The target is a response regulatory domain-containing protein from Pseudomonadota.

Target sequence: MKLLLAEDDLRNRDMLSRRLRRRGLDVIEAVDGLEAVSAAQQSSPDIILMDLAMPNMNGWDAIERIRSHDVSTPIIVLTAHSLNGERARALSLGAQAYLTKPVDFDALLDTLEKLANP

Starting minibinder: NNMIDERKEILMSKAESEEDRKVTEMMINDLRLMDKYRPELAQKFMNQLMEVIKTSKTPEELFERVAKLMMPVQYAAALVEEEVEREKKRRNQ

Computed backbone of the complex, before any changes:
Amino acid sequence: MKLLLAEDDLRNRDMLSRRLRRRGLDVIEAVDGLEAVSAAQQSSPDIILMDLAMPNMNGWDAIERIRSHDVSTPIIVLTAHSLNGERARALSLGAQAYLTKPVDFDALLDTLEKLANP
Amino acid sequence: NNMIDERKEILMSKAESEEDRKVTEMMINDLRLMDKYRPELAQKFMNQLMEVIKTSKTPEELFERVAKLMMPVQYAAALVEEEVEREKKRRNQ
């Protein structure tokens, strides 16, 4: 399974990449929304893990751009806050799941399994 | 480990939301992993957690600071997991 991970914090990105790769995932990293949009187009990932707060292009704008070309690839949103407005907005833009930080890795794996086997 | 269980009990007694309980379980799980394979590293984070417990004035402040501590704890736990896997592969060769 090829996963695009968009996260600007080096330590969080490295932590997630290490754990995901240990589970056999092929992880493509992006450090901002612009890289995330470009990688989504070039690599055709099976699933996208998208942080909302990133420099240059935030996760909201990245989701919108990705969805202008791709309506089907599952997107999981990561955020520092569990606000109802953010969840509703993410879902309205085409995200399939919403997880809070600090990331519960067991919950992330469960979400990945659900979205890979709908 | 008695020290990890003590800290879990303190945090659970002060938890006011499902989010507080979830971050507690995450912290405790990573501390147990570290204690098993790198007990000195686990002790370092347990000391930092106790300092957070002792110096926080409200449950809201406590869990905000626990969440901030969770990032370096998660990173350390990921490195420990990687070391464990490398050791298993070396033994199987």

Every structure and binding outcome here is computed, and none has been measured.

## Mutant 1: Glu82Phe

Glu82Phe decreases predicted affinity. In the starting design, our first parent, Glu82 sits on the binder's fourth helix and forms a salt bridge with target Arg18. Phenylalanine cannot supply that negative charge, which probably explains the loss, although the mutant has no reliable pose to inspect.

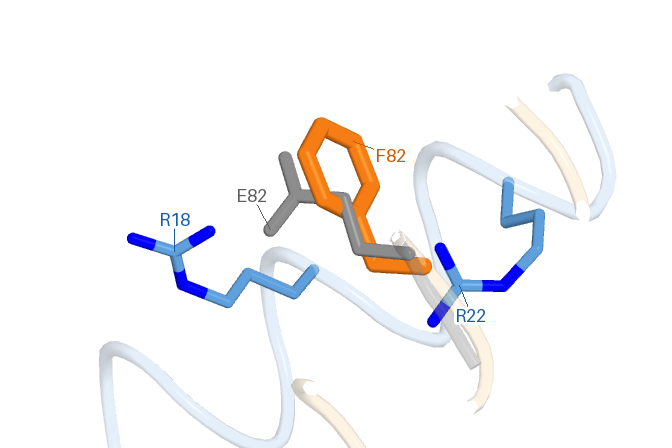
Glu82Phe overlaid on the parent's pose near target Arg18 and Arg22, with the old side chain gray, the new one orange and target residues blue. Dashes in these pictures mark polar contacts in a single prediction; the discussion ignores those that don't recur across predictions.

## Mutant 2: Ala78Phe

With Ala78Phe, predicted affinity increases sharply. Alanine, on the fourth helix, touches target Met15 and Arg19, and the ring keeps both while reaching Arg18. Methionine and the hydrocarbon stems of arginines make a good bed for an aromatic group. That packing seems to outweigh the loss of binder Asp30's salt bridge to target Arg19, binder Glu81's bridge to target Arg22, and binder Leu79's packing on target Arg18. This becomes the parent.

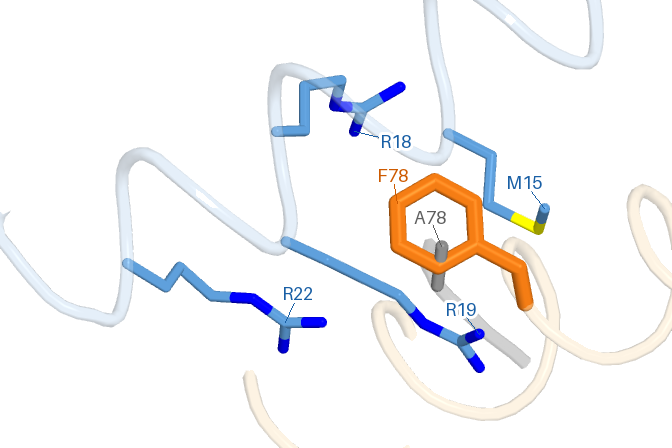
Ala78Phe with target Met15, Arg18, Arg19 and Arg22.

## Mutant 3: Gln74Leu + Tyr75Asp

Gln74Leu + Tyr75Asp brings a large decrease in predicted affinity. In the parent, these fourth-helix neighbors both rest on target Met15. Gln74 also hydrogen-bonds to the backbone of target Val103, while Tyr75 lies against target Arg11 and Asp14 and hydrogen-bonds to the latter. Leucine has no polar tip, and aspartate would put one acid beside another. Either could hurt, and the mutant cannot be placed with confidence.

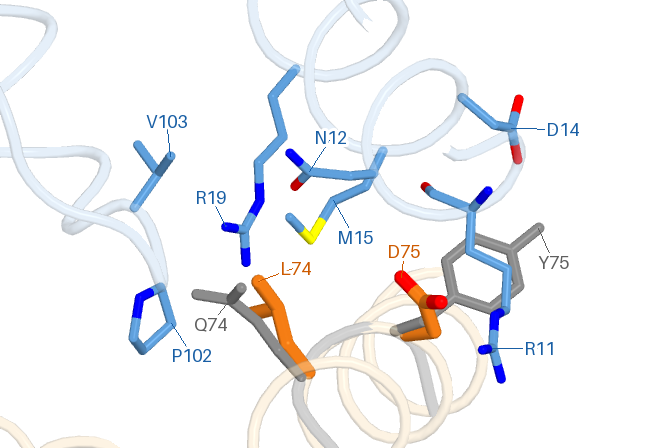
Gln74Leu + Tyr75Asp on the parent's pose, with target Arg11, Asp14, Met15 and Val103 among the residues drawn.

## Mutant 4: Met26Trp + Tyr75Glu

Met26Trp + Tyr75Glu also decreases predicted affinity steeply, leaving no dependable pose. Met26, on the binder's second helix, normally lies against target Pro102 and Asp104, where a rigid tryptophan may not fit. Glutamate at 75 again trades the ring for a negative charge near target Asp14. The two effects cannot be separated.

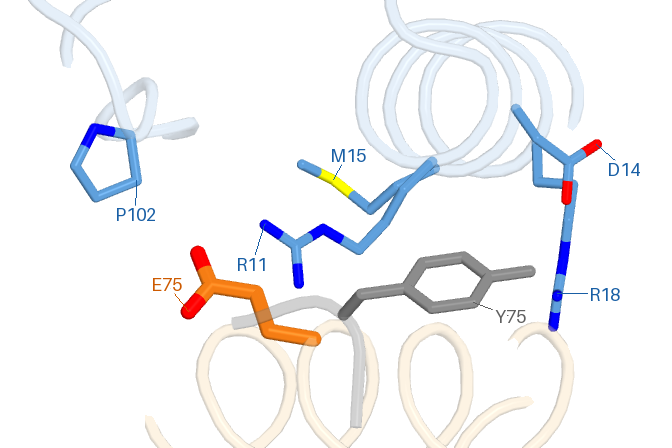
Tyr75Glu with target Arg11, Asp14, Met15, Arg18 and Pro102.

## Mutant 5: Met70Phe + Glu82Asp

Predicted affinity is essentially unchanged by Met70Phe + Glu82Asp. Phe70, on the fourth helix, sits on target Pro102 as methionine did, but binder Val23 and Met26 lose their hold on that proline. Asp82 keeps the salt bridge to target Arg18 and adds one to Arg22. A shorter acid looks acceptable there, though a gain and a loss could be canceling. The parent stays.

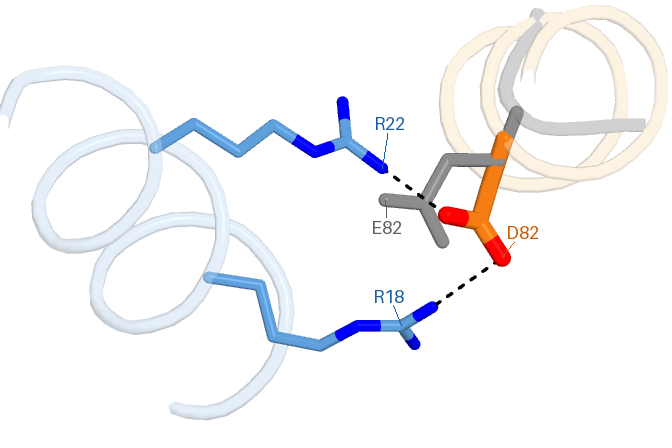
Glu82Asp with target Arg18 and Arg22.

## Mutant 6: Glu19Gly + Glu82Pro

Glu19Gly + Glu82Pro causes predicted affinity to decrease heavily. Binder Glu19, on the second helix, only grazes target Thr100, whereas Glu82 pairs with target Arg18. Proline removes that charge, and both glycine and proline tend to destabilize helices. With no trustworthy pose, these remain plausible causes only.

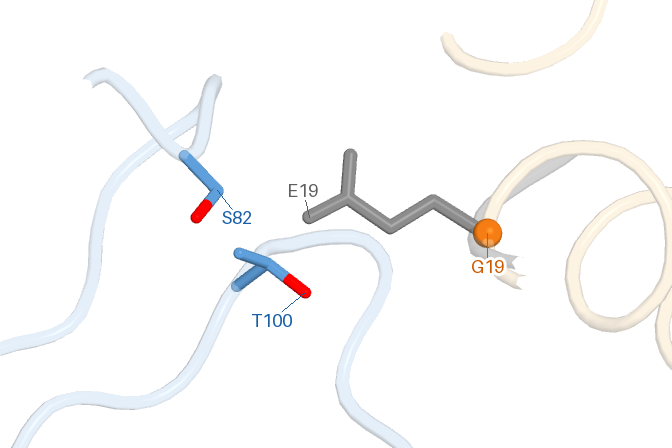
Glu19Gly superimposed on the parent's pose, beside target Ser82 and Thr100.

## Mutant 7: Asn2Met

Asn2Met leaves predicted affinity about where it was. The position is at the start of the binder's first helix, and neither side chain makes a lasting contact with the target. The swap is not kept.

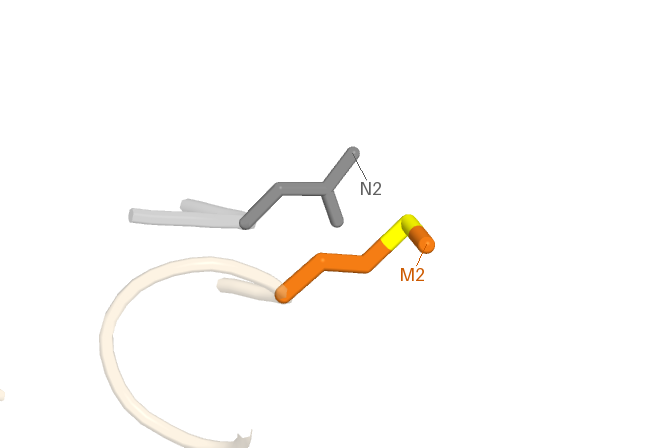
Asn2Met, with no target residue close enough to draw.

## Mutant 8: Glu19Arg + Met34Ile + Pro72Leu

Predicted affinity increases with Glu19Arg + Met34Ile + Pro72Leu. Where glutamate just brushed target Thr100, binder Arg19 packs against it and hydrogen-bonds to the backbone of target Ala80 and Lys101. Arginine's long reach and hydrogen-bond donors suit exposed backbone carbonyls.

Leu72, on the fourth helix, turns proline's glancing touch on target Arg11 into real packing, and binder Met71 picks up target Lys101 and Pro102. Position 34, on the second helix, has no steady target contact before or after. No single swap can claim the gain, and all three pass into the new parent.

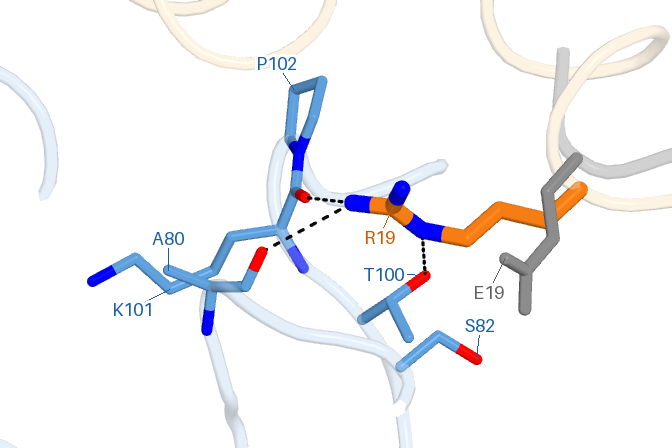
Glu19Arg with target Ala80, Ser82, Thr100, Lys101 and Pro102.

## Mutant 9: Leu79Tyr

Leu79Tyr makes predicted affinity decrease. Leucine, on the fourth helix, hardly reaches target Arg18, while tyrosine hydrogen-bonds to both Arg18 and Asp14. However, binder Tyr75 loses its hydrogen bond to target Asp14 and its packing on Asp14 and Met15. The newcomer appears to compete with a more useful neighbor, so check what a new hydrogen bond displaces.

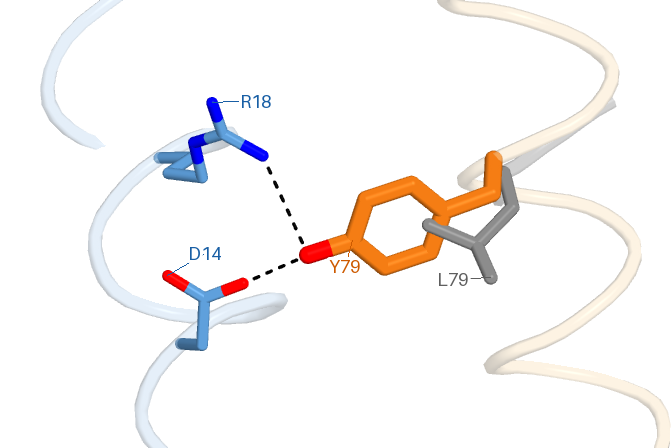
Leu79Tyr with target Asp14 and Arg18.

## Mutant 10: Arg19Asn + Leu79Asp + Glu81Phe

For Arg19Asn + Leu79Asp + Glu81Phe, predicted affinity decreases. Binder Asn19 hydrogen-bonds to target Thr100 but gives up arginine's backbone bonds to Ala80 and Lys101. On the fourth helix, Asp79 gains a salt bridge with target Arg18, and Phe81 trades glutamate's bridge to target Arg19 for packing on Arg22. Binder Phe78 also reaches target Arg22, while binder Glu82 loses its bridge to it. The lost polar contacts may outweigh the additions, but no one swap can be blamed.

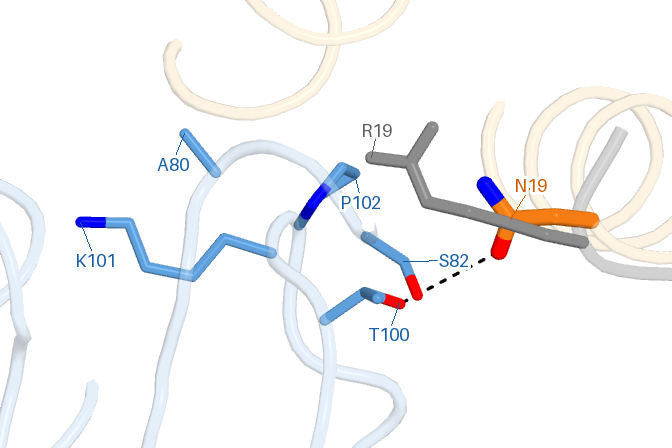
Arg19Asn with target Ala80, Ser82, Thr100, Lys101 and Pro102.

## Mutant 11: Ala67Lys + Met70Phe + Gln74Ile

A large decrease in predicted affinity follows Ala67Lys + Met70Phe + Gln74Ile, and the binder's placement becomes uncertain. In the parent's fourth helix, Ala67 skims target Pro102 and Met70 rests on it. Phe70 was tolerated in mutant 5, so suspicion falls more on the long lysine or on Ile74, which cannot make glutamine's hydrogen bond to the backbone of target Val103.

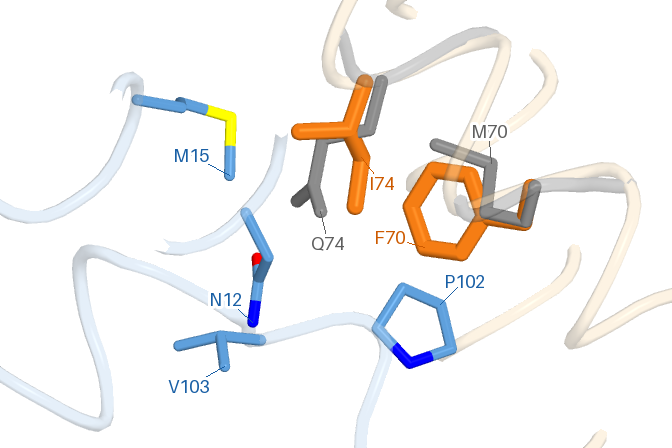
Gln74Ile + Met70Phe laid onto the parent's pose, with target Asn12, Met15, Pro102 and Val103.

## Mutant 12: Phe78Trp + Glu81Asp

Phe78Trp + Glu81Asp decreases predicted affinity by a wide margin. Trp78 covers the same target residues as phenylalanine: Met15, Arg18 and Arg19. The shorter Asp81 loses the salt bridge to target Arg19 and finds no stable replacement. Binder Tyr75 also stops packing on target Asp14, and binder Glu82 loses its bridge to target Arg18. The larger ring may be nudging its neighbors away, though the acid swap could contribute too.

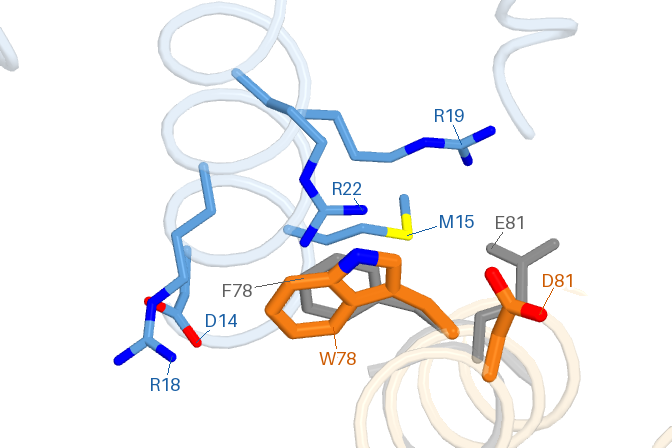
Phe78Trp + Glu81Asp with target Asp14, Met15, Arg18, Arg19 and Arg22.

## Mutant 13: Leu72Gln + Gln74Phe

With Leu72Gln + Gln74Phe, predicted affinity decreases drastically. No convincing pose emerges, so we can only reason from the parent. Gln72 replaces the leucine lying on target Arg11. Phe74 puts a bulky ring by target Met15 and, like leucine and isoleucine before it, has no way to hydrogen-bond to the backbone of target Val103.

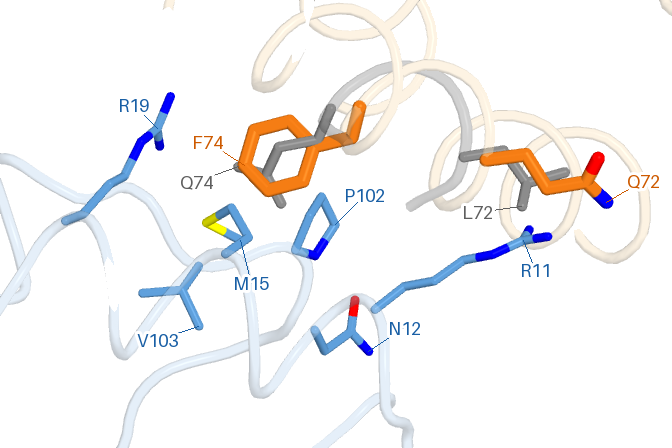
Gln74Phe + Leu72Gln with target Arg11, Asn12, Met15, Arg19, Pro102 and Val103.

## Mutant 14: Leu72Glu

Leu72Glu makes no appreciable difference to predicted affinity, and the parent keeps leucine. The packing on target Arg11 disappears, and glutamate forms no steady contact despite its complementary charge. Leu72's packing therefore seems dispensable, which points toward position 74 as the bigger problem in mutant 13.

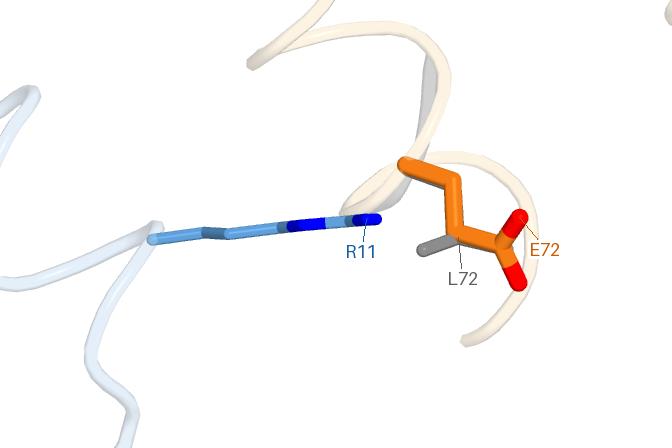
Leu72Glu beside target Arg11.

## Mutant 15: Met70Ala + Met71Glu

Met70Ala + Met71Glu increases predicted affinity. Ala70 still touches target Pro102 despite its size. Next along the helix, Glu71 retains methionine's packing on target Lys101 and Pro102 and turns a simple contact with Asn12 into a hydrogen bond. The pair wins even though Glu71 lies near the like charge of target Asp9 and binder Glu81 loses its bridge to target Arg19. The new bond may help, as may alanine's fit, but neither is isolated. Both swaps join the parent.

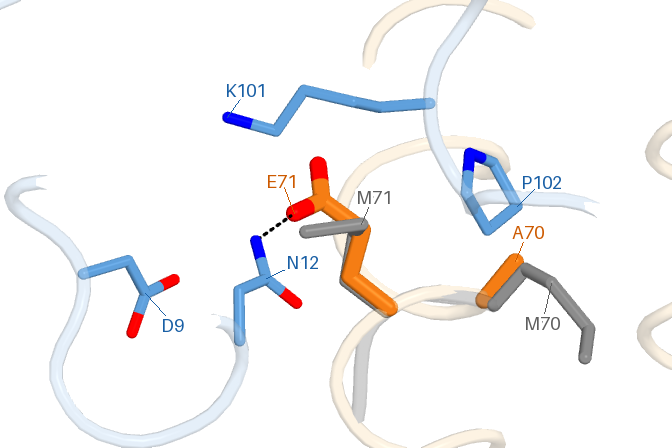
Met71Glu + Met70Ala with target Asp9, Asn12, Lys101 and Pro102.

## Mutant 16: Gln74Leu + Phe78Leu

Predicted affinity decreases severely for Gln74Leu + Phe78Leu, and the model settles on no credible pose. Leu74 forfeits the hydrogen bond to the backbone of target Val103, while Leu78 removes the ring spanning target Met15, Arg18 and Arg19. Every hydrophobic replacement of Gln74 has now come with a large drop, though always alongside other swaps.

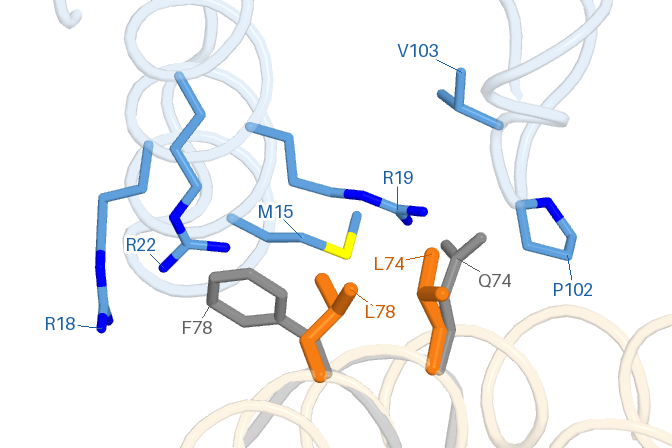
Phe78Leu + Gln74Leu placed on the parent's pose, with target Met15, Arg18, Arg19, Arg22, Pro102 and Val103.

## Mutant 17: Glu71Trp

Glu71Trp alone produces a large decrease in predicted affinity. Tryptophan packs on target Ala80, Lys101 and Pro102 and removes the like-charge pairing with Asp9, but it loses the hydrogen bond to Asn12. Binder Arg19 stops packing on target Thr100, binder Ala70 leaves target Pro102, and binder Arg86 ends up near the similarly charged target Arg18. Since slender methionine also works here, the ring is probably too bulky and shifts the binder.

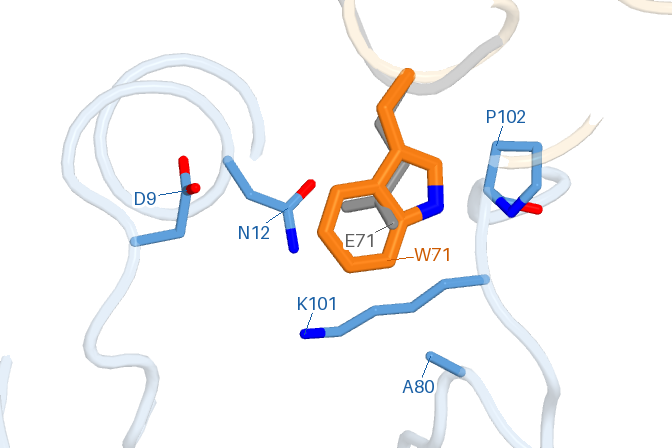
Glu71Trp with target Asp9, Asn12, Ala80, Lys101 and Pro102.

## Mutant 18: Phe78Val

Trimming the ring with Phe78Val decreases predicted affinity. Valine touches target Met15 and Arg19 but falls short of Arg18, just as the original alanine did. This single swap supports the idea that phenylalanine earns its place by covering the whole patch.

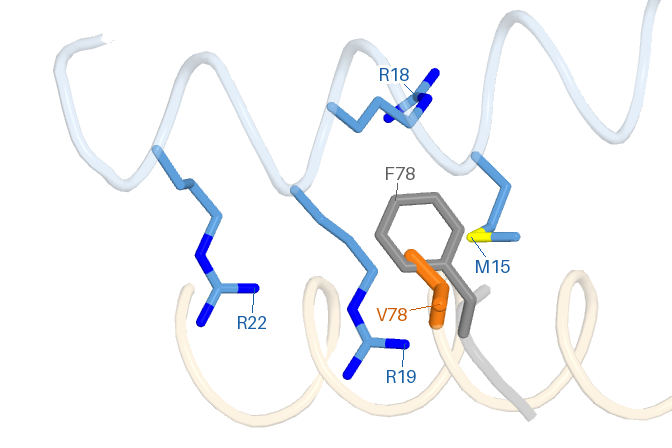
Phe78Val with target Met15, Arg18, Arg19 and Arg22.

## Mutant 19: Ala70His

Ala70His leads to a decrease in predicted affinity. Histidine packs on target Pro102 as alanine does, binder Ala67 gains a contact there, and binder Glu81 recovers its bridge to target Arg19. Against that, binder Val23 loses target Pro102 and binder Glu71 loses target Lys101. Phe70 also displaced Val23, so rings here seem to disturb their neighbors, although that earlier mutant showed no net cost.

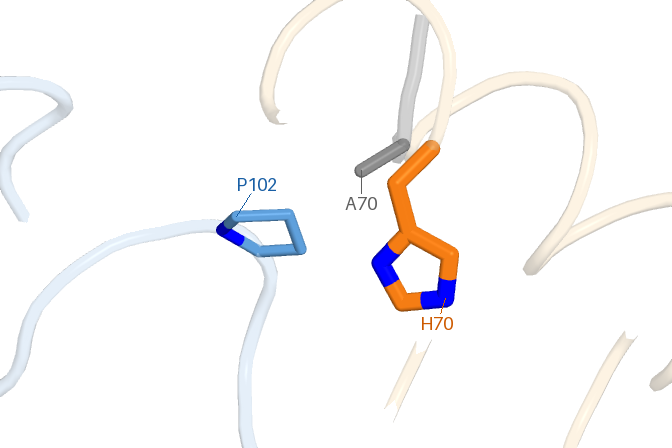
Ala70His beside target Pro102.

## What this target wants

The best design is mutant 15, which carries Glu19Arg + Met34Ile + Met70Ala + Met71Glu + Pro72Leu + Ala78Phe. Its predicted affinity is far above that of the starting design, and its interface is modelled with confidence.

Final sequence: NNMIDERKEILMSKAESERDRKVTEMMINDLRLIDKYRPELAQKFMNQLMEVIKTSKTPEELFERVAKLAELVQYAAFLVEEEVEREKKRRNQ

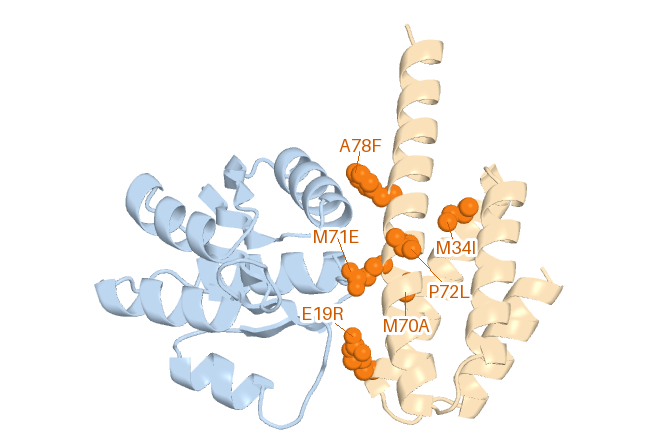
The final complex, with the target pale blue, the binder pale orange and side chains that differ from the start shown as orange spheres.

Along the binder's fourth helix, the predictions favor phenylalanine at 78, spread over target Met15, Arg18 and Arg19. This is the clearest gain from a single swap. They also favor keeping Gln74 for the backbone of target Val103 and Tyr75 for target Arg11, Asp14 and Met15, though those two were only ever swapped in combinations. Position 82 appears to need an acid facing target Arg18 and Arg22.

Around target Pro102, the preferred pairing is a small Ala70 with a slim Glu71 that hydrogen-bonds to target Asn12. From the second helix, binder Val23 and Met26 pack on the same proline, and binder Lys22 forms a salt bridge with target Asp104. Binder Arg19 reaches the backbone of target Ala80 and Lys101, though its benefit is never tested alone. Binder positions 2 and 72 look forgiving.

The predictions argue against tryptophan at 71, histidine at 70, a small residue at 78 and a tyrosine at 79 that competes with Tyr75. On evidence from combined swaps, they also discourage hydrophobic residues at 74, acids at 75, tryptophan at 78, and glycine at 19 or proline at 82. Above all, they favor side chains that add contacts without dislodging the key ones already in place.